How can a small helical protein grip a surface where exposed aromatic rings lie among acidic and basic side chains? That is the problem on this part of the chloride channel protein EriC from Gammaproteobacteria, where Tyr50 and Phe87 sit near Asp47, Arg49, Glu56, Arg98 and Arg101. Every structure and binding outcome here comes from computed models of the complex, not from measurement.

Target: MMHYTAPGGLGIALALALAAAPAAARDVNGNYAVFGSGSGDCEDYLDARYRGGADELLYVEWTAGHLSAYNLLLDNTYNILGTTNPFDFMARLDAWCRQHRDAAFTVAVARQMEDLFDERQNLAPQEDGGWENWIEQFGGRGQTQEEAE

Starting 67-residue binder: RSLYDPEFVEIRRNLAEAVFDGDLTADEAVERYREILEGFDLTDQERENQLIFAAQRIEIADDRRQR

Here is the predicted structure of the unmutated complex.
């Protein structure tokens, strides 16, 4: 039976590098650009939620587009919200933003996605339960490889 | 019916303003919306979605009044 051999300093260094799995996001200084209505802070978002109508819809549509990008670009991801419907996601944003009014809205969205990530849908469902209840608000639909051609 | 149909948007706006102004409590505003929605031909799911969305906006108005 072969034992574990103790790798030298190289093995330890490699393990630490893997443990530090850098998320290569943003630029080297940690900065990133935000386009559109999502470039405001949480106070701007809560103001839009209060005003409702067109102002609120701009944030809703920005958020839908932002989430869709993660669905498209992340491995094993059909719907990053999983079973969380859009109303519950907005309630999460509302609650977090009430406690972090000066934070960037993009950070609020990222924090909710991080909390939901492990329960995301990996595969398109055979029927669109829950998702269809949102579709009028975000205009979403599933994309397949056949449709993408 | 869309949550953003202008008629619903205006009704929810008026209720949120009434909460901010102190003319209605949050609970009263939600119940007022439930009563108003009885006059619309909505499925049960559409009605539920309208009430959830209204309650969220009303809660934000209530929070703003208390600040």
């Amino acid at each position: 039976m072969m034992h574990y051999t103790a790798p030298g300093g190289l093995g330890i260094a490699l393990a630490l590098a893997l443990a530090a799995a850098p998320a290569a996001a943003r630029d080297v200084n940690g900065n990133y650009a935000v386009f559109g209505s999502g470039s405001g802070d949480c106070e701007d978002y809560l103001d839009a939620r209060y005003r409702g109508g067109a102002d609120e819809l701009l944030y809703v549509e920005w958020t839908a587009g932002h989430l869709s990008a993660y669905n498209l670009l992340l491995d094993n991801t059909y719907n990053i919200l999983g079973t969380t419907n859009p109303f519950d996601f907005m309630a999460r944003l509302d609650a977090w933003c009430r406690q972090h009014r000066d934070a960037a809205f993009t950070v609020a969205v990222a924090r909710q996605m991080e909390d939901l990530f492990d329960e995301r849908q990996n595969l398109a469902p055979q029927e669109d339960g829950g998702w269809e209840n949102w579709i009028e608000q975000f205009g979403g639909r599933g994309q397949t490889q056949e449709e993408a051609e | 019916r869309s949550l953003y149909d202008p008629e619903f948007v205006e009704i929810r706006r008026n209720l949120a303003e009434a909460v901010f102004d102190g003319d209605l409590t949050a609970d009263e505003a939600v119940e007022r919306y439930r009563e108003i929605l009885e006059g619309f031909d909505l499925t049960d799911q559409e009605r539920e979605n309208q009430l959830i969305f209204a309650a969220q906006r009303i809660e934000i108005a209530d929070d703003r009044r208390q600040r």

Mutations are always in the binder, and the partners they contact belong to the target. Each round is compared with the parent sequence, the best design so far, which stays in place unless a mutation is carried forward.

## Round 1

Q: Phe20 in helix 1 packs against target Tyr50, and Ile52 in helix 3 against Phe87. What does p.Phe20Ile/p.Ile52Asp do?

A: It is predicted to weaken binding greatly, and no reliable complex emerges. A carboxylate is probably a poor neighbor for Phe87, though either mutation could be responsible.

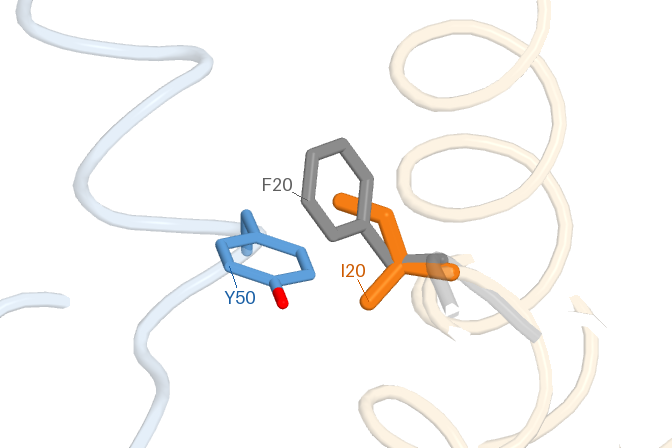
p.Phe20Ile beside target Tyr50, with the old side chain gray, the new one orange and target residues blue. In every panel, a dashed line is a polar contact in that particular model; some don't hold up in repeat predictions, and the text doesn't count them.

## Round 2

Q: Leu3, in the N-terminal loop, rests on Phe87, while Arg57 in helix 3 hydrogen-bonds to the backbone of target Tyr50 and Arg51. How does p.Leu3Asn/p.Arg57Tyr fare?

A: The variant is predicted to bind much more weakly, with no trustworthy placement. Lost nonpolar contact or an awkward new ring could explain it.

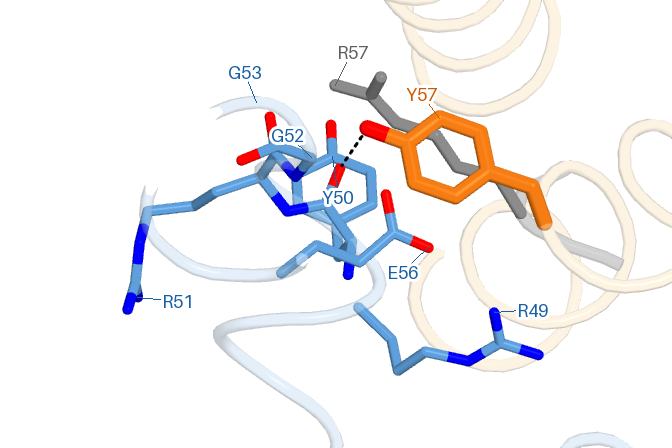
p.Arg57Tyr near target Tyr50, Arg51 and Glu56.

## Round 3

Q: Val9 in helix 1 lies against target Gly53. Arg64 in helix 3 forms a salt bridge with Asp47 and leans on Tyr50. What follows from p.Val9Thr/p.Arg64Tyr?

A: Weaker binding is predicted. Thr9 only grazes Gly53. Tyr64 packs and hydrogen-bonds around Leu46 and Asp47 and still meets Tyr50, but its position's salt bridge is gone, as is the one from binder Arg67 to Glu43. Neutral contacts may not replace these charge pairs.

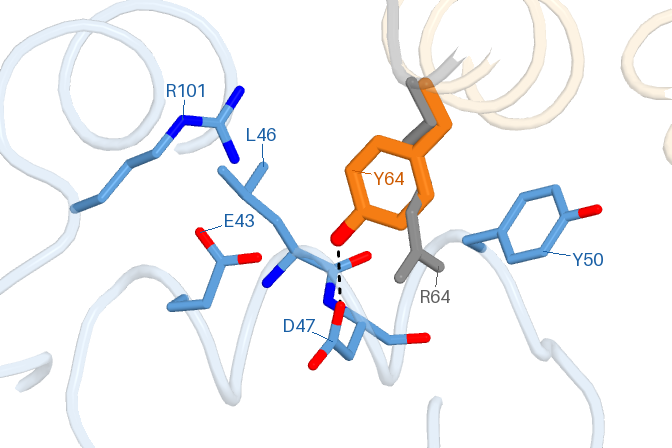
p.Arg64Tyr with target Leu46, Asp47 and Tyr50.

## Round 4

Q: Ala16 and Glu17 in helix 1 only brush Tyr50. What is the effect of p.Ala16Val/p.Glu17Arg?

A: The pair is predicted to weaken binding. Val16 reaches Tyr50, while Arg17 finds no lasting partner. Binder Arg57 trades its backbone hydrogen bonds for a salt bridge with Glu56, close to the like-charged target Arg49. That rearrangement may outweigh the added packing.

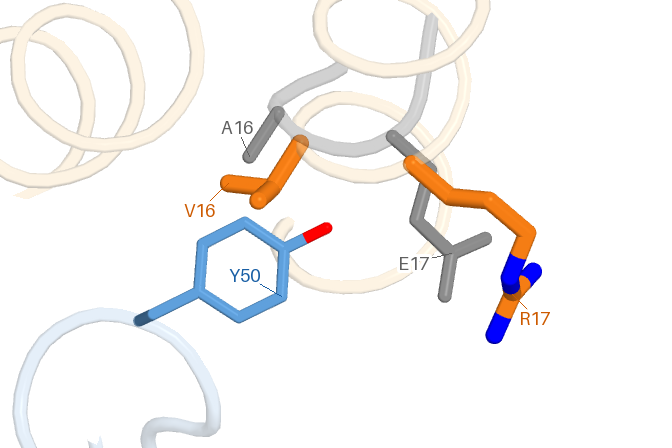
p.Ala16Val/p.Glu17Arg beside target Tyr50.

## Round 5

Q: In helix 3, Asp63 pairs with target Arg101, and Arg64 with Asp47 while touching Tyr50. What happens with p.Asp63Pro/p.Arg64Ser?

A: Binding is predicted to be far weaker, and the binder finds no convincing position. Both salt-bridging groups are removed, and proline, lacking a backbone NH, may also disrupt the helix.

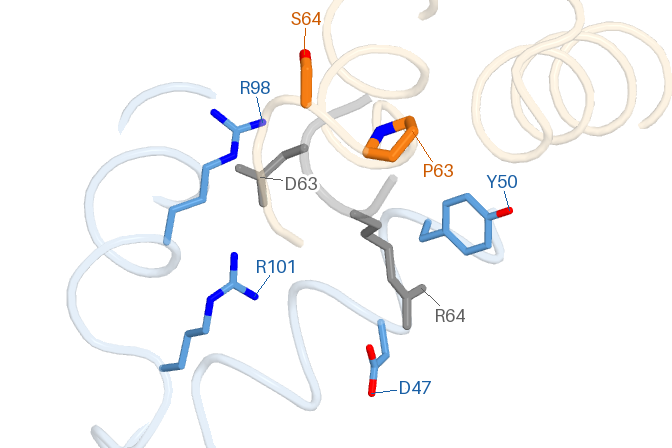
p.Asp63Pro/p.Arg64Ser laid onto the parent's pose, with target Asp47, Tyr50, Arg98 and Arg101.

## Round 6

Q: Phe53 in helix 3 sits against target Glu56, Phe87 and Met90. How does p.Phe53Arg compare?

A: It is predicted to bind more weakly. Arg53 forms a salt bridge with Glu56, but approaches target Arg49 and gives up Phe87 and Met90. Binder Tyr4 also loses its hydrogen bond to Glu56, and Phe20 its contact with Tyr50. A positive charge seems ill suited to this partly nonpolar spot.

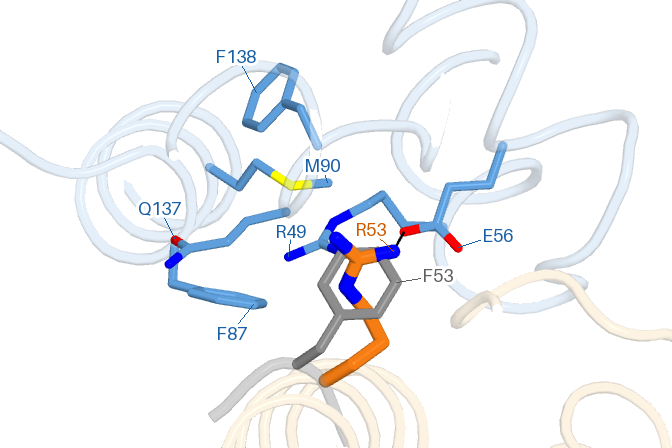
p.Phe53Arg among target Arg49, Glu56, Phe87 and Met90.

## Round 7

Q: Binder Phe20 packs against Tyr50. What does p.Phe20Ala do?

A: It is predicted to strengthen binding and is carried forward into the parent sequence. Ala20 still touches Tyr50, so a methyl group appears sufficient. The larger ring may have crowded the tyrosine, but the contacts alone do not explain the gain.

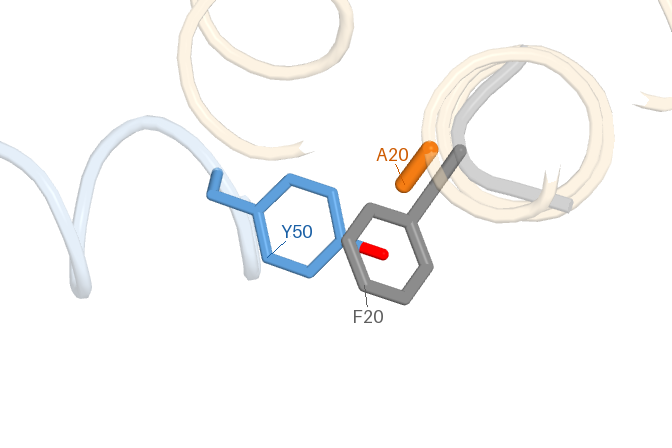
p.Phe20Ala beside target Tyr50.

## Round 8

Q: Val9 meets Gly53, and Ile60 in helix 3 packs against target Arg49, Tyr50 and Asp94. What comes of p.Val9Thr/p.Ile60Thr?

A: The design is predicted to bind much more weakly. Thr9 scarcely reaches Gly53, and Thr60 keeps only Tyr50. New contacts from binder Leu3 to Phe138 and binder Asn49 to Gln137 do not compensate. Both positions may prefer hydrocarbon to hydroxyl, though their effects cannot be separated.

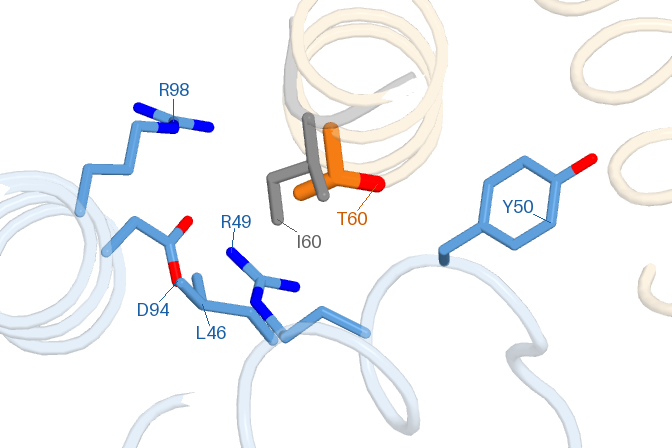
p.Ile60Thr with target Arg49, Tyr50 and Asp94.

## Round 9

Q: Asp63 lies against Arg98 and forms a salt bridge with Arg101. What is expected of p.Asp63Tyr?

A: Predicted binding weakens. Tyr63 keeps the Arg98 contact but cannot supply the charge pair, suggesting that these target arginines favor an acidic neighbor.

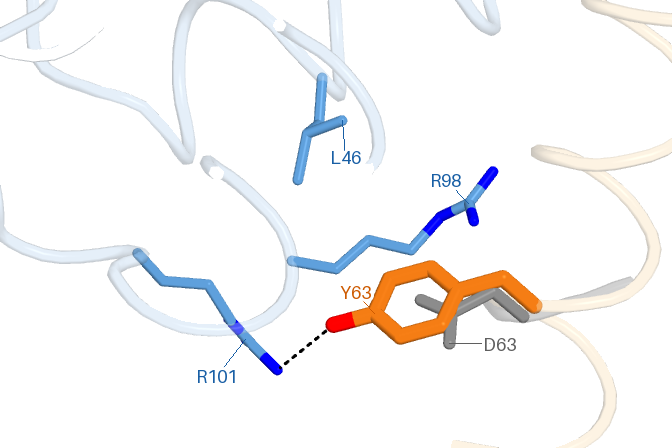
p.Asp63Tyr near target Arg98 and Arg101.

## Round 10

Q: Phe53 contacts Glu56, Phe87 and Met90, while the C-terminal Arg67 rests against the like-charged target Arg101. How does p.Phe53Tyr/p.Arg67Met perform?

A: It is predicted to weaken binding sharply. Tyr53 hydrogen-bonds to Glu56 and keeps Phe87 but loses Met90. Met67 stays against Arg101 without the repulsion. These modest changes do not readily explain so large a drop.

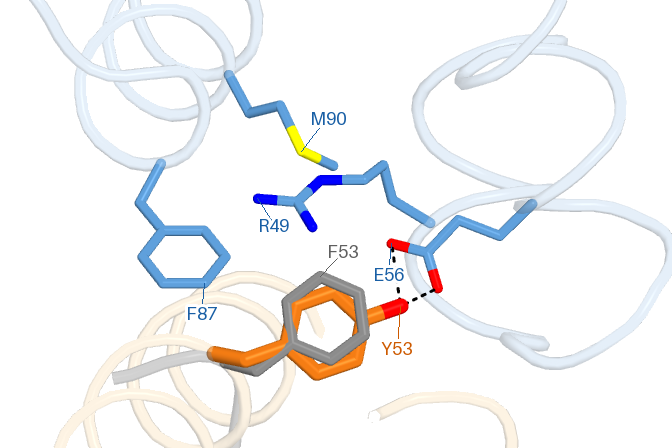
p.Phe53Tyr among target Glu56, Phe87 and Met90.

## Round 11

Q: Binder Ile52 packs against Phe87. What does p.Ile52Ala change?

A: The binder is predicted to bind more weakly. Ala52 makes no consistent contact, although binder Leu3 picks up Phe138. Alanine is probably too short to help cover Phe87.

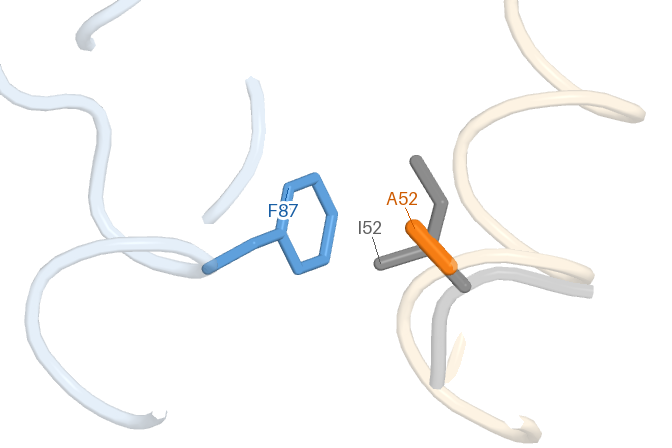
p.Ile52Ala beside target Phe87.

## Round 12

Q: Ala61 in helix 3 touches Tyr50. What is the result of p.Ala61Gly?

A: Losing the methyl group is predicted to weaken binding. Gly61 hardly meets Tyr50, binder Ala20 loses that ring, and Arg57 loses its hydrogen bond to the Arg51 backbone. Glycine's flexibility may further loosen the fit.

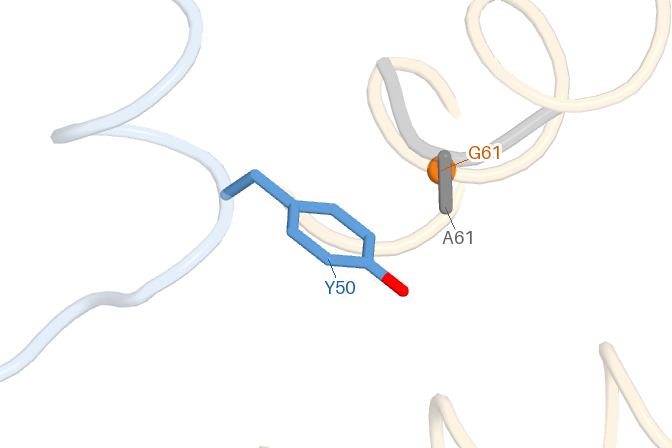
p.Ala61Gly beside target Tyr50.

## Round 13

Q: Phe53 touches Glu56, Phe87 and Met90, and Asp63 engages Arg98 and Arg101. What about p.Phe53Arg/p.Asp63Phe?

A: Much weaker binding is predicted, with no dependable arrangement of the complex. The penalties seen in rounds 6 and 9, from adding a charge at 53 and removing one at 63, plausibly combine.

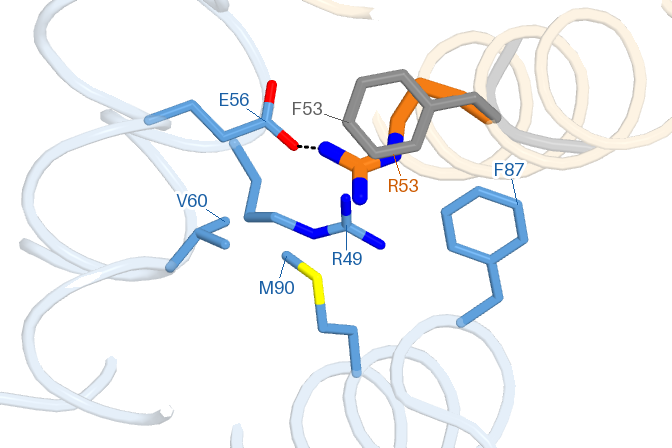
p.Phe53Arg near target Arg49, Glu56, Phe87 and Met90.

## Round 14

Q: With Phe53 still against Glu56, Phe87 and Met90, what does p.Phe53Leu do?

A: It is predicted to bind about as tightly as the parent sequence, which is retained. Leu53 only skims target Arg49, Glu56 and Phe87, while binder Leu3 gains Gln137. Nonpolar character may matter more here than the ring itself.

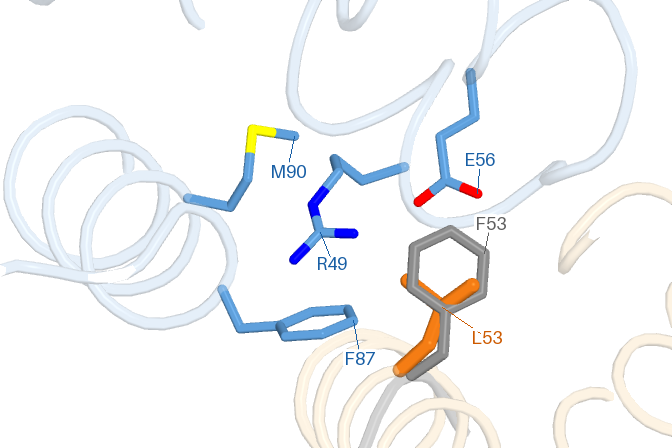
p.Phe53Leu among target Arg49, Glu56, Phe87 and Met90.

## Round 15

Q: Binder Ile60 spans target Arg49, Tyr50 and Asp94. How does p.Ile60Val fare?

A: The mutation is predicted to weaken binding. Val60, one carbon smaller, keeps the first two partners but misses Asp94. As threonine also loses contacts here, isoleucine's reach probably matters.

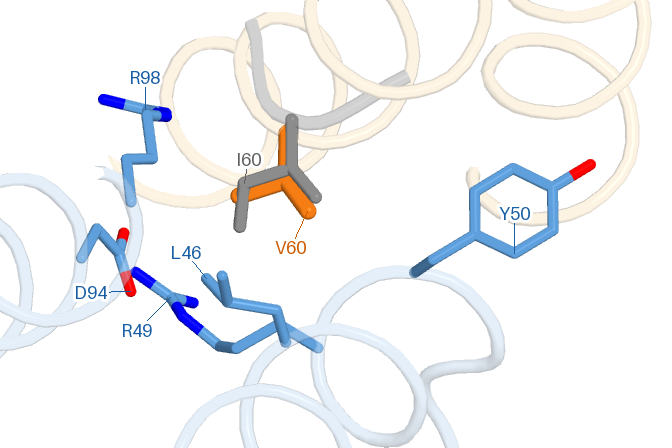
p.Ile60Val with target Arg49, Tyr50 and Asp94.

## Round 16

Q: Arg13 in helix 1 makes only glancing contact with target Arg51. What follows from p.Arg13Asp?

A: This design is predicted to bind far more weakly. Asp13 grazes Arg51, Gly52 and Gly53, binder Val9 loses Gly53, and binder Asn49 gains a hydrogen bond to Gln137. A carboxylate may sit badly beside backbone carbonyls, though the contacts hardly account for the size of the loss.

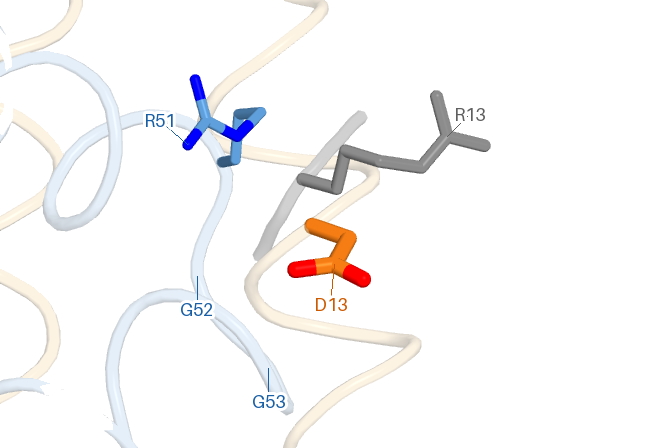
p.Arg13Asp near target Arg51, Gly52 and Gly53.

## Round 17

Q: Arg13 brushes Arg51, and Ile52 lies against Phe87. What does p.Arg13Gln/p.Ile52Trp bring?

A: Predicted binding falls steeply, and no credible complex forms. Tryptophan may be too bulky beside Phe87, but round 16 suggests that losing Arg13 could also be costly.

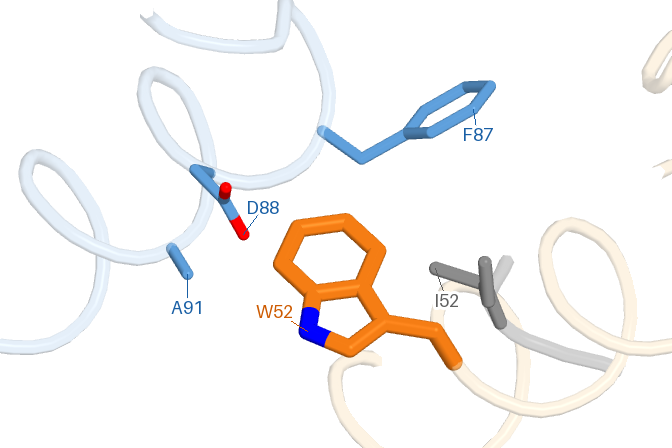
p.Ile52Trp near target Phe87, Asp88 and Ala91.

## Round 18

Q: Tyr4, in the N-terminal loop, packs against target Leu57. Binder Arg57 touches Tyr50 and hydrogen-bonds to the backbone of Tyr50 and Arg51. What happens with p.Tyr4Phe/p.Arg57Gln?

A: The design is predicted to bind much more tightly, and both mutations are carried forward. Phe4 packs against Gly53 and Glu56 as well as Leu57. Gln57 keeps both interactions with Tyr50 but lets go of Arg51. Dropping the hydroxyl may let the ring settle, and glutamine removes a positive charge near target arginines, but neither can be credited separately.

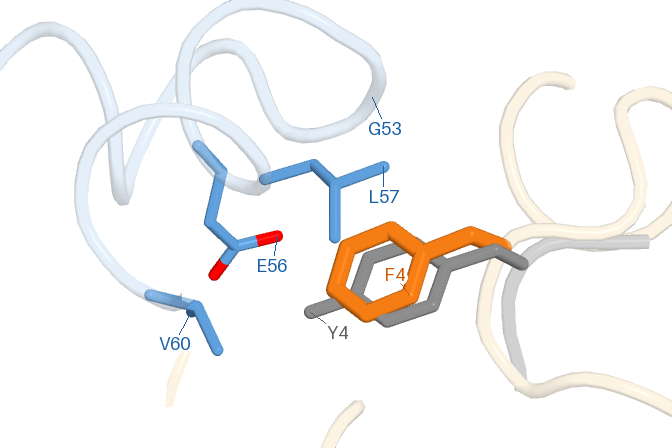
p.Tyr4Phe with target Gly53, Glu56 and Leu57.

## Round 19

Q: Arg67 now forms a salt bridge with target Glu43 while lying against Arg101. What does p.Arg67Pro do?

A: It is predicted to weaken binding. Pro67 has no stable partner, although binder Arg64 adds packing against Asp47. The lost salt bridge and packing apparently outweigh any relief from repulsion by Arg101.

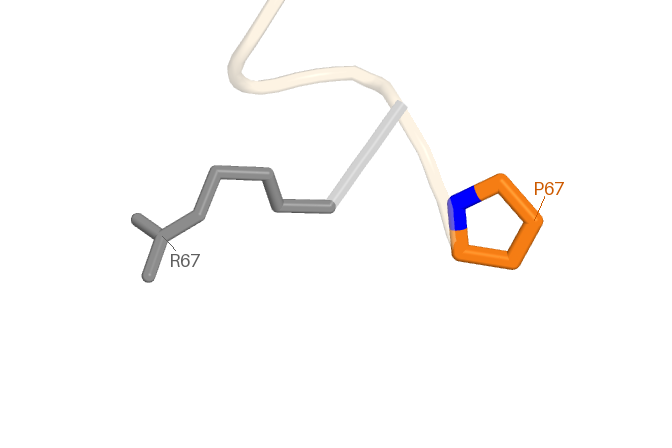
p.Arg67Pro, with the old binder laid onto the new pose and no target residue close enough to draw.

## What the target favors

The best design overall is that of round 18, carrying p.Tyr4Phe/p.Phe20Ala/p.Arg57Gln. It is predicted to bind much more tightly than the starting binder, with a confidently modelled interface.

Final sequence: RSLFDPEFVEIRRNLAEAVADGDLTADEAVERYREILEGFDLTDQERENQLIFAAQQIEIADDRRQR

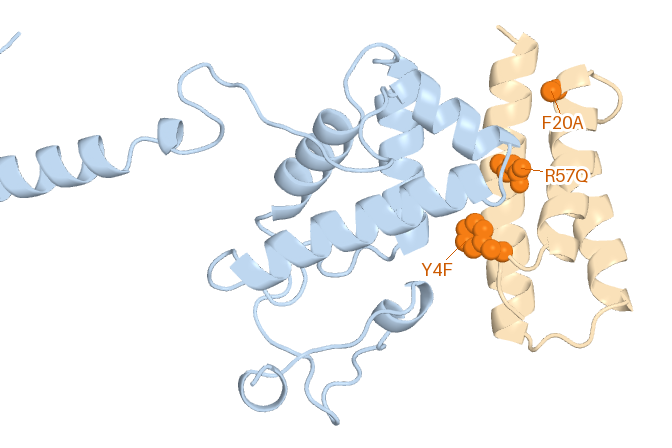
The final complex, with the target pale blue, the binder pale orange and side chains that differ from the start as orange spheres.

The predictions favor close nonpolar packing around the target's two exposed rings. Tyr50 is met by binder alanines at 16, 20 and 61, the longer Ile60, and Gln57, which also hydrogen-bonds to its backbone. Phe87 is covered by binder Leu3, Asn49, Ile52 and Phe53, with leucine tolerated at 53. Binder Phe4 and Val9 lie over the stretch from target Gly53 to Leu57.

Polar partners complete the modelled interface. Binder Arg13 hydrogen-bonds to the Arg51 backbone, and binder Gln56 to target Arg49 and the Phe87 backbone. The binder's acidic Glu59 and Asp63 pair with Arg98 and Arg101, and its basic Arg64 and Arg67 with Asp47 and Glu43.

The models argue against shortening binder positions 52, 60 or 61, placing a positive charge at 53 or an acid at 13, and giving up the salt bridges at 63 and 67. Extra bulk around Tyr50 or a new hydrogen bond does not by itself promise tighter predicted binding.